# Designing a minibinder against NIF3

The target is NGG1p interacting factor NIF3.

Target sequence: MKPTEKVKIQVYCPKSHADEVRLAIGDAGGGIIGNYTYCAFISQGKGYFLPQTGADPYLGEIGRIEEVEEVKIEFVCEKNKVKEVVKAIEKAHPYEEIPMDIFPLCNLDEFKLNEQDS

Starting binder sequence: GFRELRAAGRATGEEAERADAEEEEFRRLRRLGRLARNLARVDPALAIEILEEVVAKVREEIRTAMPENRPYFEELLRDAQQYLREAREALRRQ

Here is the predicted structure of the unmutated complex.
């Protein structure tokens, strides 16, 4: 039987919520690799945004560019867990608009990385 | 934002708590709807599942919301229903 498809998810959040969001992802079943749970990679950086008229920002003021210390949380997730993971992230995340990207993952076999008699 | 403190007398404690809970739920449902709309480009079936839940919850909120808050949930319902239509169209094109 073919294993369940996996995706890679990355989400950006302010440092103040990094642990809460990471734990919410793990609680929902994101970041399972073999017998290891709560697997995630975190990188630190600066996020920049300019709230426009009509925004209701968690941080910053309409019309001013904000610089926020943020983390990017990256993890793999079985496709059948993505719904619960997305809902868990929403519950833990402070932003009005949550920056999140989902990438399908390729199988290594598709690239024929093994050569006979090399 | 969605709700502001009124005159210096403030709403009663129970009314203020209810209003705060409704605002929190409105923001949560709006965030979920927008996340699902973005997901529809990658996985429209998943987006539909989430959006159907959002629509159902928003309809429930309209039935129980304080009258001053009901129009915000009604607008959210229209947005979520549009996102759901878009996701269903995306699914048919696969």
């Amino acid at each position: 039987m073919k294993p369940t498809e996996k995706v890679k998810i990355q989400v950006y959040c302010p440092k103040s919520h990094a642990d809460e969001v990471r734990l919410a992802i793990g609680d929902a079943g994101g970041g399972i690799i073999g017998n290891y749970t709560y697997c995630a990679f975190i990188s630190q950086g600066k996020g920049y945004f300019l709230p426009q008229t009509g925004a209701d920002p968690y941080l910053g003021e309409i019309g001013r560019i904000e610089e926020v210390e943020e983390v990017k949380i990256e993890f793999v997730c079985e496709k059948n867990k993505v719904k619960e993971v997305v809902k868990a992230i929403e519950k833990a995340h402070p932003y009005e608009e949550i920056p999140m990207d989902i990438f399908p993952l390729c199988n290594l076999d598709e690239f024929k990385l093994n050569e006979q008699d090399s | 934002g969605f709700r502001e403190l009124r005159a210096a007398g403030r709403a009663t404690g129970e009314e203020a708590e209810r209003a705060d809970a409704e605002e929190e739920e409105f923001r949560r449902l709006r965030r979920l709807g927008r996340l699902a709309r973005n997901l529809a480009r990658v996985d429209p079936a998943l987006a539909i599942e989430i959006l159907e839940e959002v629509v159902a919850k928003v309809r429930e909120e309209i039935r129980t919301a304080m009258p001053e808050n009901r129009p915000y949930f009604e607008e959210l319902l229209r947005d979520a229903q549009q996102y759901l239509r878009e996701a269903r169209e995306a699914l048919r094109r696969q």

All structures and outcomes here are computed rather than measured, so each shift in binding reflects how a prediction rates that variant's interface.

## 1. Arg28→Leu

What happens when Arg28, in the binder's second helix, becomes leucine? The design ranks worse than the start. Arginine lies against the target's Glu90, and leucine offers that acidic neighbour no positive charge. This may explain the loss, but the variant cannot be placed reliably on the target.

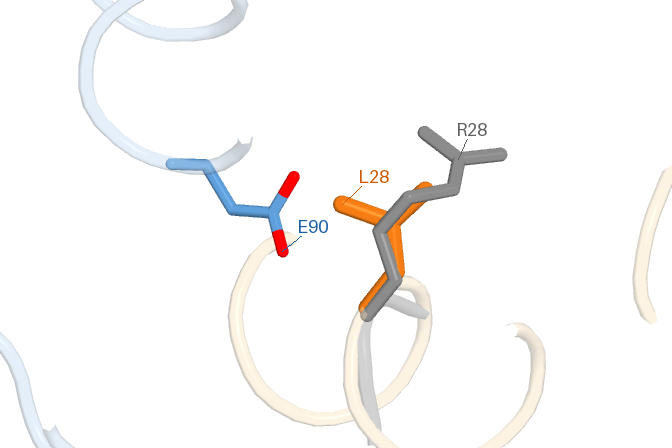
Arg28→Leu is overlaid on the earlier design's pose, with the old side chain in gray, the new one in orange and the target's Glu90 in blue. Each close-up shows one of several predicted models, with close polar atoms joined by dashes; some don't hold up in repeat predictions, and the text doesn't count them.

## 2. Asp43→Glu

Does lengthening Asp43 to glutamate matter in the binder loop between the second and third helices? This design comes out far ahead in the prediction and becomes the best so far. Glutamate keeps the salt bridge to the target's Lys79 and also rests against that lysine, probably thanks to its extra methylene group. Binder Leu39 gains contact with target Val82, while binder Leu46 loses contact with target Lys83.

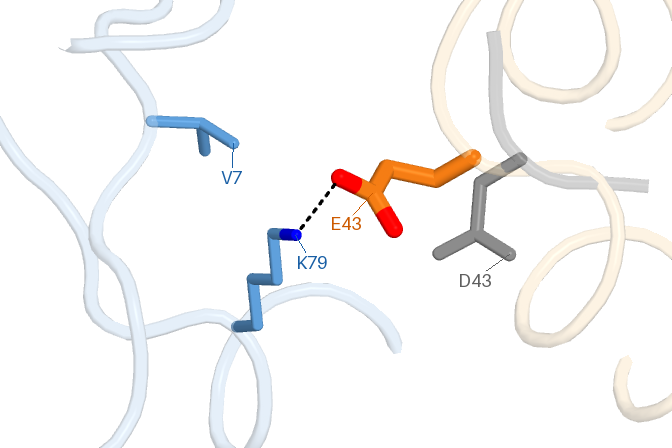
Asp43→Glu is shown with the target's Val7 and Lys79.

## 3. Glu53→Arg

Can the binder's third helix take a charge reversal, Glu53→Arg? The result ranks far worse than the best design so far. Glu53 forms salt bridges with the target's Lys83 and Lys87, which would be expected to repel an arginine. No dependable pose emerges to confirm this.

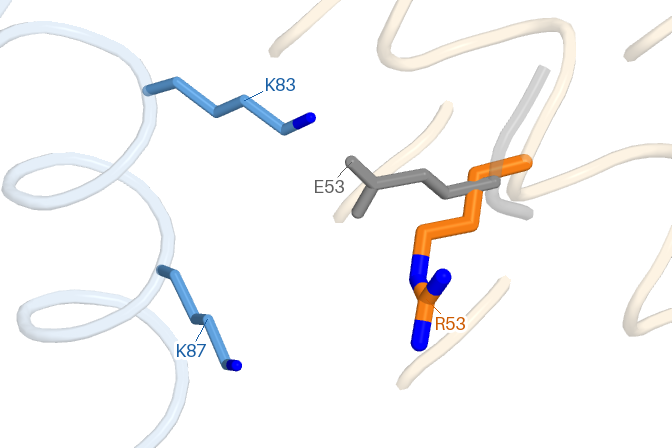
Glu53→Arg appears beside the target's Lys83 and Lys87.

## 4. Asn38→Ala

What does trimming Asn38 to alanine do in the binder's second helix? The design ranks better, and Ala38 is carried forward with Glu43. Asparagine has no consistent partner on the target, and alanine only grazes the target's Met100 and Ile102. The contacts explain little, though alanine favors helices and may sit more comfortably beside this hydrophobic patch than a polar amide.

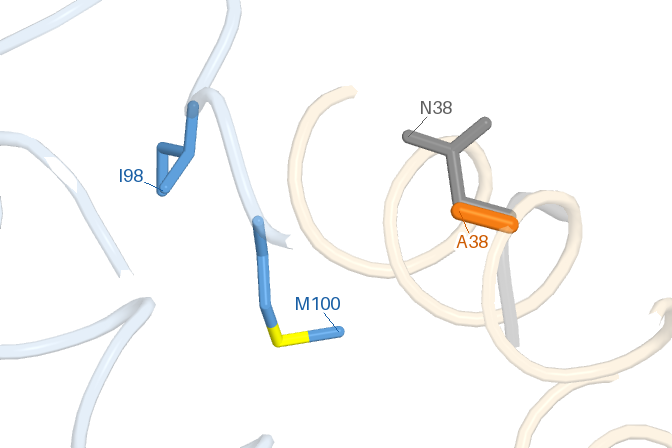
Asn38→Ala is drawn with the target's Ile98 and Met100.

## 5. Leu46→Gly

How does the binder fare with Leu46→Gly in its third helix? It comes out behind the best design so far. Leucine nestles against the target's Val82, whereas glycine merely brushes Lys83, and binder Glu53 loses its salt bridge to that lysine. Removing the side chain probably leaves a gap and may loosen the helix.

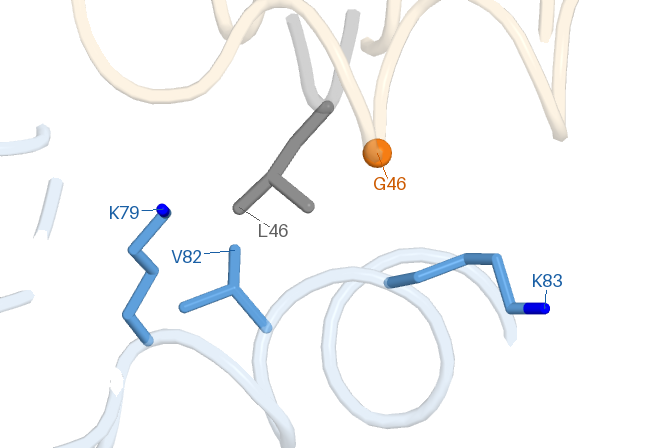
Leu46→Gly is shown with the target's Lys79, Val82 and Lys83.

## 6. Leu46→Val

And if the same leucine becomes valine? This design comes out ahead in the prediction, so Val46 joins Ala38 and Glu43 in the best design so far. Valine contacts the target's Lys83 as well as Val82, and binder Leu39 now reaches target Val86 and Met100. A compact hydrophobic side chain may let the helices settle closer to the target while filling space that glycine leaves empty.

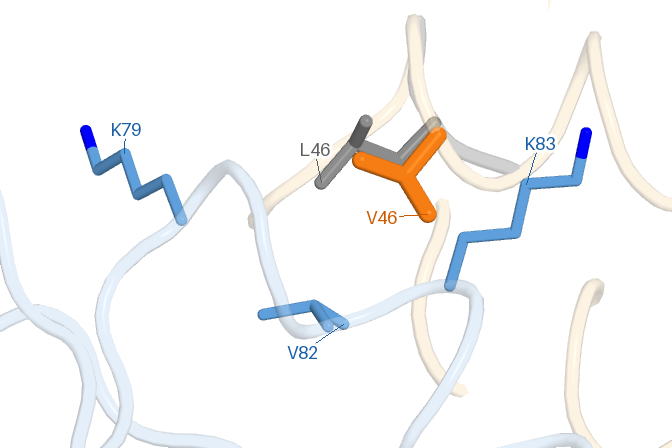
Leu46→Val appears with the target's Lys79, Val82 and Lys83.

## 7. Arg31→Lys

Can lysine stand in for Arg31 in the binder's second helix? The change ranks far worse. Arginine lies against the target's Glu90, Glu96 and Ile98 and forms a salt bridge with Glu90. Lysine keeps all of this and adds hydrogen bonds to the target backbone at Glu90 and His93. However, binder Arg28 parts from Glu90, and binder Leu39 from target Val86 and Met100, suggesting that lysine fits at a cost to the wider interface.

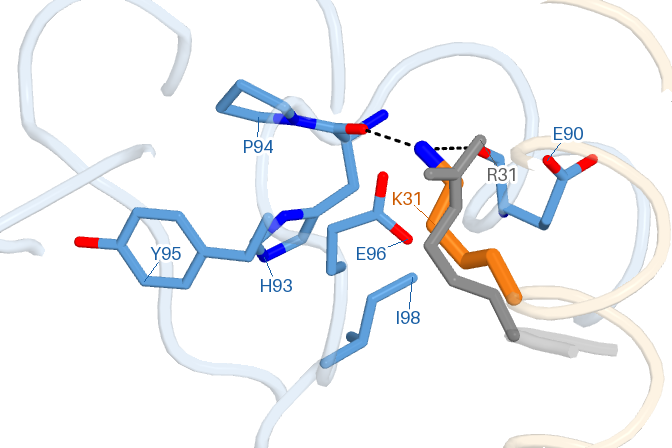
Arg31→Lys is shown among the target's Glu90, His93, Pro94, Tyr95, Glu96 and Ile98.

## 8. Arg31→His

What about histidine in place of the binder's Arg31? The design falls far behind in the prediction, and its position on the target is uncertain. Shorter and mostly uncharged, histidine probably cannot reproduce arginine's salt bridge to the target's Glu90.

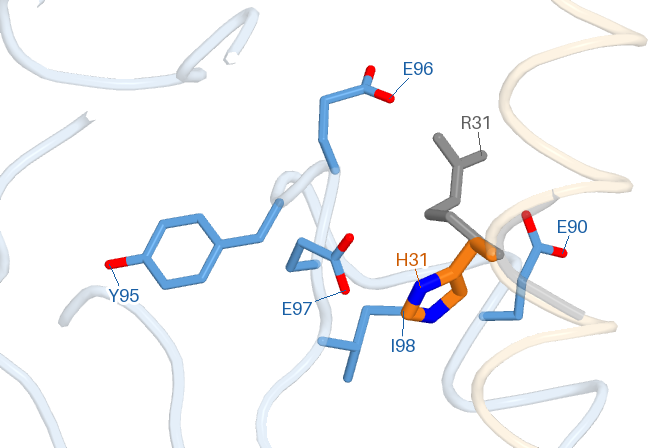
Arg31→His is overlaid on the earlier pose with the target's Glu90, Tyr95, Glu96, Glu97 and Ile98.

## 9. Glu53→Gln

How does the neutral, similarly sized glutamine do in place of the binder's Glu53? It ranks far worse than the best design so far. The salt bridges to the target's Lys83 and Lys87 fade to glancing contact, and binder Leu39 loses target Val86 and Met100. Together with the arginine result, this points to a need for negative charge here.

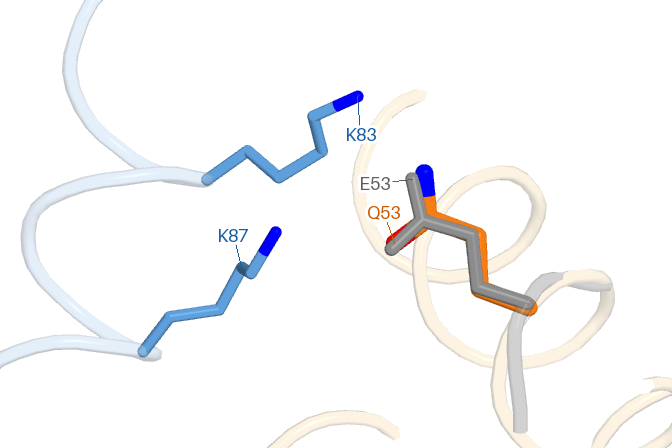
Glu53→Gln is drawn beside the target's Lys83 and Lys87.

## 10. Arg30→Ala

What follows from Arg30→Ala in the binder's second helix? This design comes out behind. The salt bridge to the target's Glu96 disappears, and alanine makes no lasting contact. Binder Arg34 gains a hydrogen bond to the Glu96 backbone, apparently too little to compensate, while binder Leu39 slips off target Val86 and Met100.

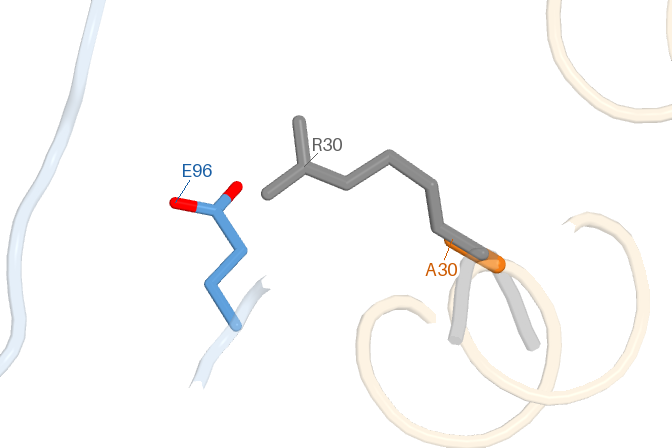
Arg30→Ala is shown with the target's Glu96.

## 11. Arg28→Asn

Would a polar asparagine suit the place of the binder's Arg28? The prediction puts it far behind the best design so far. Asparagine still touches the target's Glu90, and binder Arg31 gains hydrogen bonds to the target backbone at His93 and Tyr95, but binder Leu39 loses target Val86 and Met100. Since leucine also ranks worse here, arginine's charge or reach seems to matter.

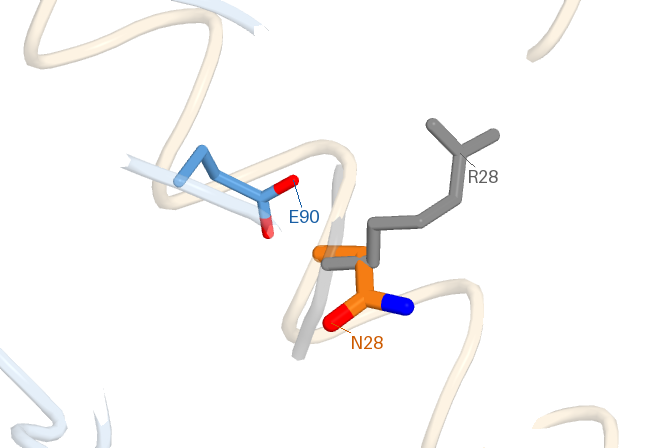
Arg28→Asn appears next to the target's Glu90.

## 12. Glu61→Lys

Does Glu61→Lys, farther along the binder's third helix, make a difference? It ranks worse. Neither side chain holds a contact with the target, so the contacts do not explain the result. An effect on overall charge or on the binder's own fold is possible.

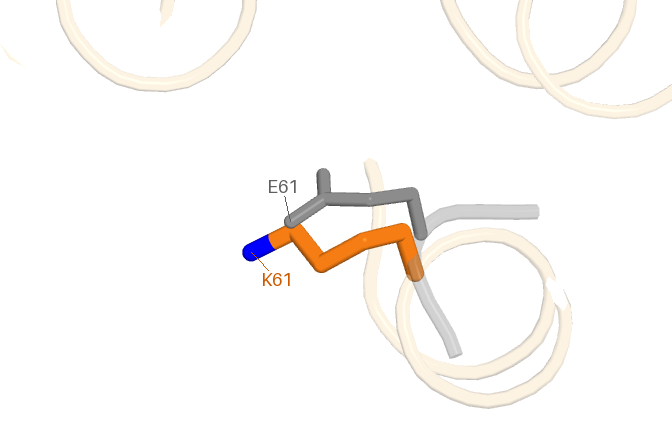
Glu61→Lys is shown with no target residue near enough to draw.

## 13. Arg31→Gly

What if the binder's Arg31 becomes glycine? The design ranks far worse, with no trustworthy bound arrangement. Glycine has no side chain to replace arginine against the target's Glu90, Glu96 and Ile98, and it may also weaken the helix.

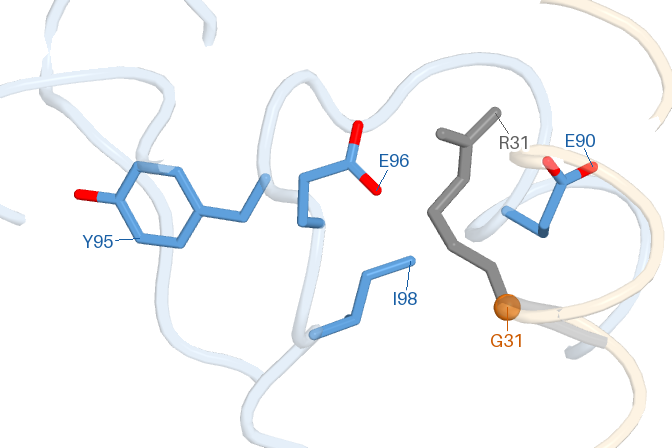
Arg31→Gly is overlaid on the earlier pose with the target's Glu90, Tyr95, Glu96 and Ile98.

## 14. Glu43→Asp

With Ala38 and Val46 in place, can the binder's Glu43 return to aspartate? The reversal comes out far behind in the prediction. Glutamate by now rests against the target's Val7 as well as its salt-bridge partner Lys79, whereas aspartate hardly reaches that lysine. Binder Leu39, Val42 and Val46 also lose contact with target Met100, Pro104 and Val82, respectively. As the charge is unchanged, length is the likely difference.

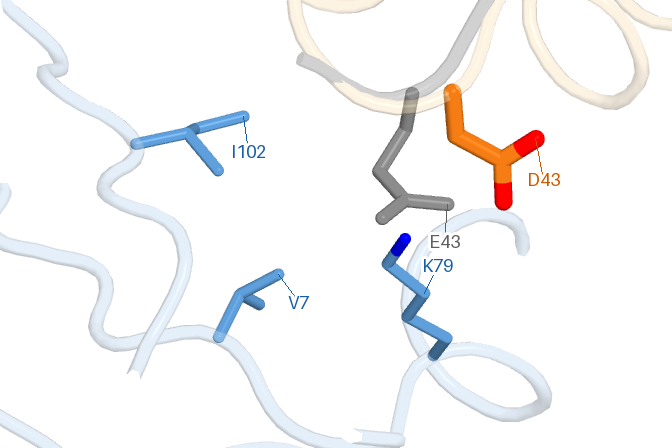
Glu43→Asp is drawn with the target's Val7, Lys79 and Ile102.

## 15. Ala8→Glu

How does Ala8→Glu in the binder's first helix turn out? It ranks about level with the best design so far and is not kept. Neither residue engages the target in any steady way, which fits the lack of an effect.

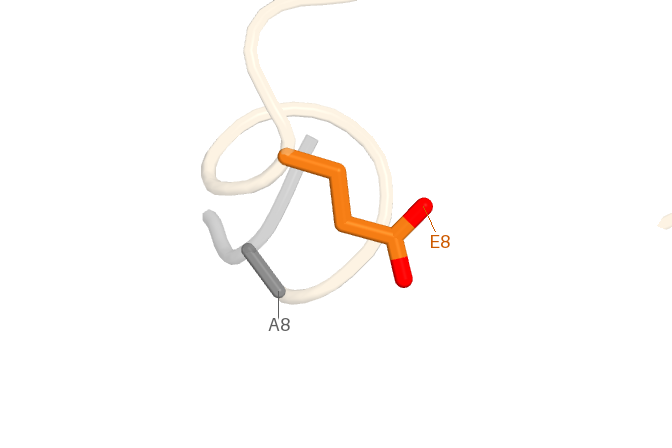
Ala8→Glu is shown with no target residue close enough to include.

## 16. Arg31→Val

Could a hydrophobic valine replace the binder's Arg31? This design lands far behind, and the prediction cannot settle on how it docks. Valine might suit the target's Ile98, but it lacks the length and charge with which arginine engages Glu90, a likely reason for the loss.

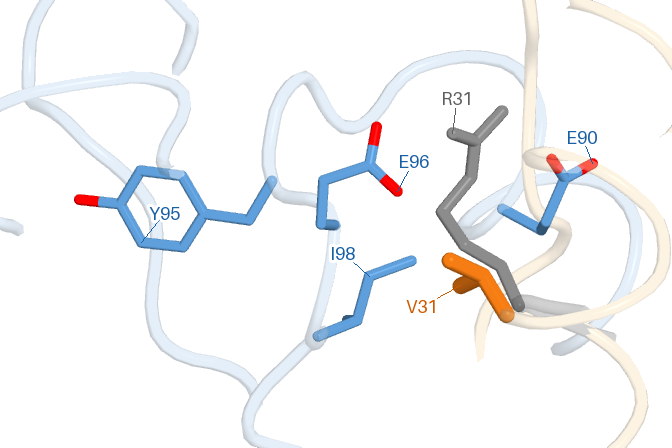
Arg31→Val is overlaid on the earlier pose with the target's Glu90, Tyr95, Glu96 and Ile98.

## 17. Leu35→Phe

What does a larger hydrophobic side chain, Leu35→Phe, do in the binder's second helix? It ranks far worse than the best design so far. Leucine fits among the target's Val86, Glu90, Ile98 and Met100. The rigid ring may be too bulky for that space, although the variant's pose is too uncertain to show a clash.

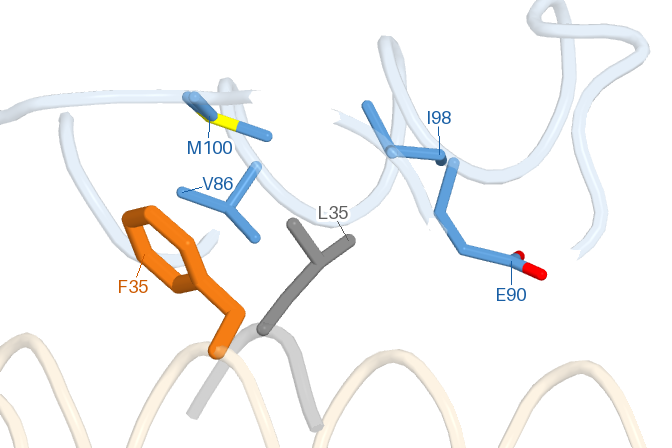
Leu35→Phe appears with the target's Val86, Glu90, Ile98 and Met100.

## The final design and what NIF3 wants from a binder

The best design overall carries Asn38→Ala, Asp43→Glu and Leu46→Val. It ranks far better than the start, and its interface is predicted with confidence.

Final binder sequence: GFRELRAAGRATGEEAERADAEEEEFRRLRRLGRLARALARVEPAVAIEILEEVVAKVREEIRTAMPENRPYFEELLRDAQQYLREAREALRRQ

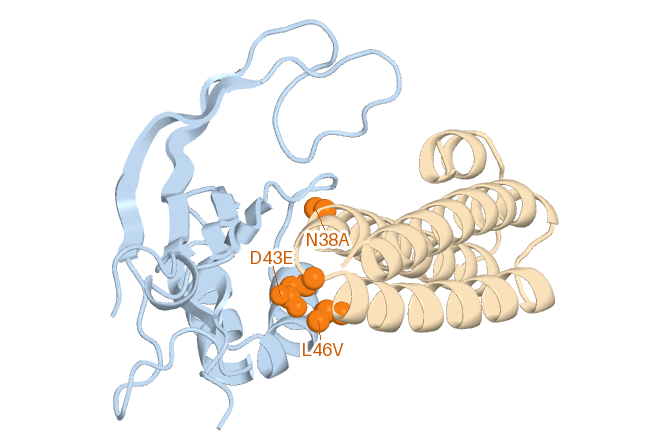
The final complex shows the target in pale blue and the binder in pale orange, with side chains that differ from the start as orange spheres.

The predictions favor a hydrophobic centre flanked by complementary charges. Binder Leu35, Leu39, Val42, Val46 and Ile50 cover the target surface formed by Val82, Val86, Ile98, Met100, Ile102 and Pro104. Size appears to matter here: leucine is preferred to phenylalanine at binder position 35, valine to leucine or glycine at 46, and alanine to asparagine at nearby 38.

On one flank, the target's lysines favor acidic partners. Binder Glu43 pairs with Lys79, Glu49 with Lys83, and Glu53 with Lys83 and Lys87. On the other, the target's Glu90 and Glu96 favor arginines at binder positions 28, 30 and 31, and even lysine is a poor substitute at 31. Binder Arg27 and Arg34 add salt bridges to target Asp56 and Glu97, though no change tests them.

For predicted binding, avoid replacing the arginines facing Glu90 and Glu96, shortening binder Glu43, neutralizing or reversing binder Glu53, and crowding or hollowing out the hydrophobic centre.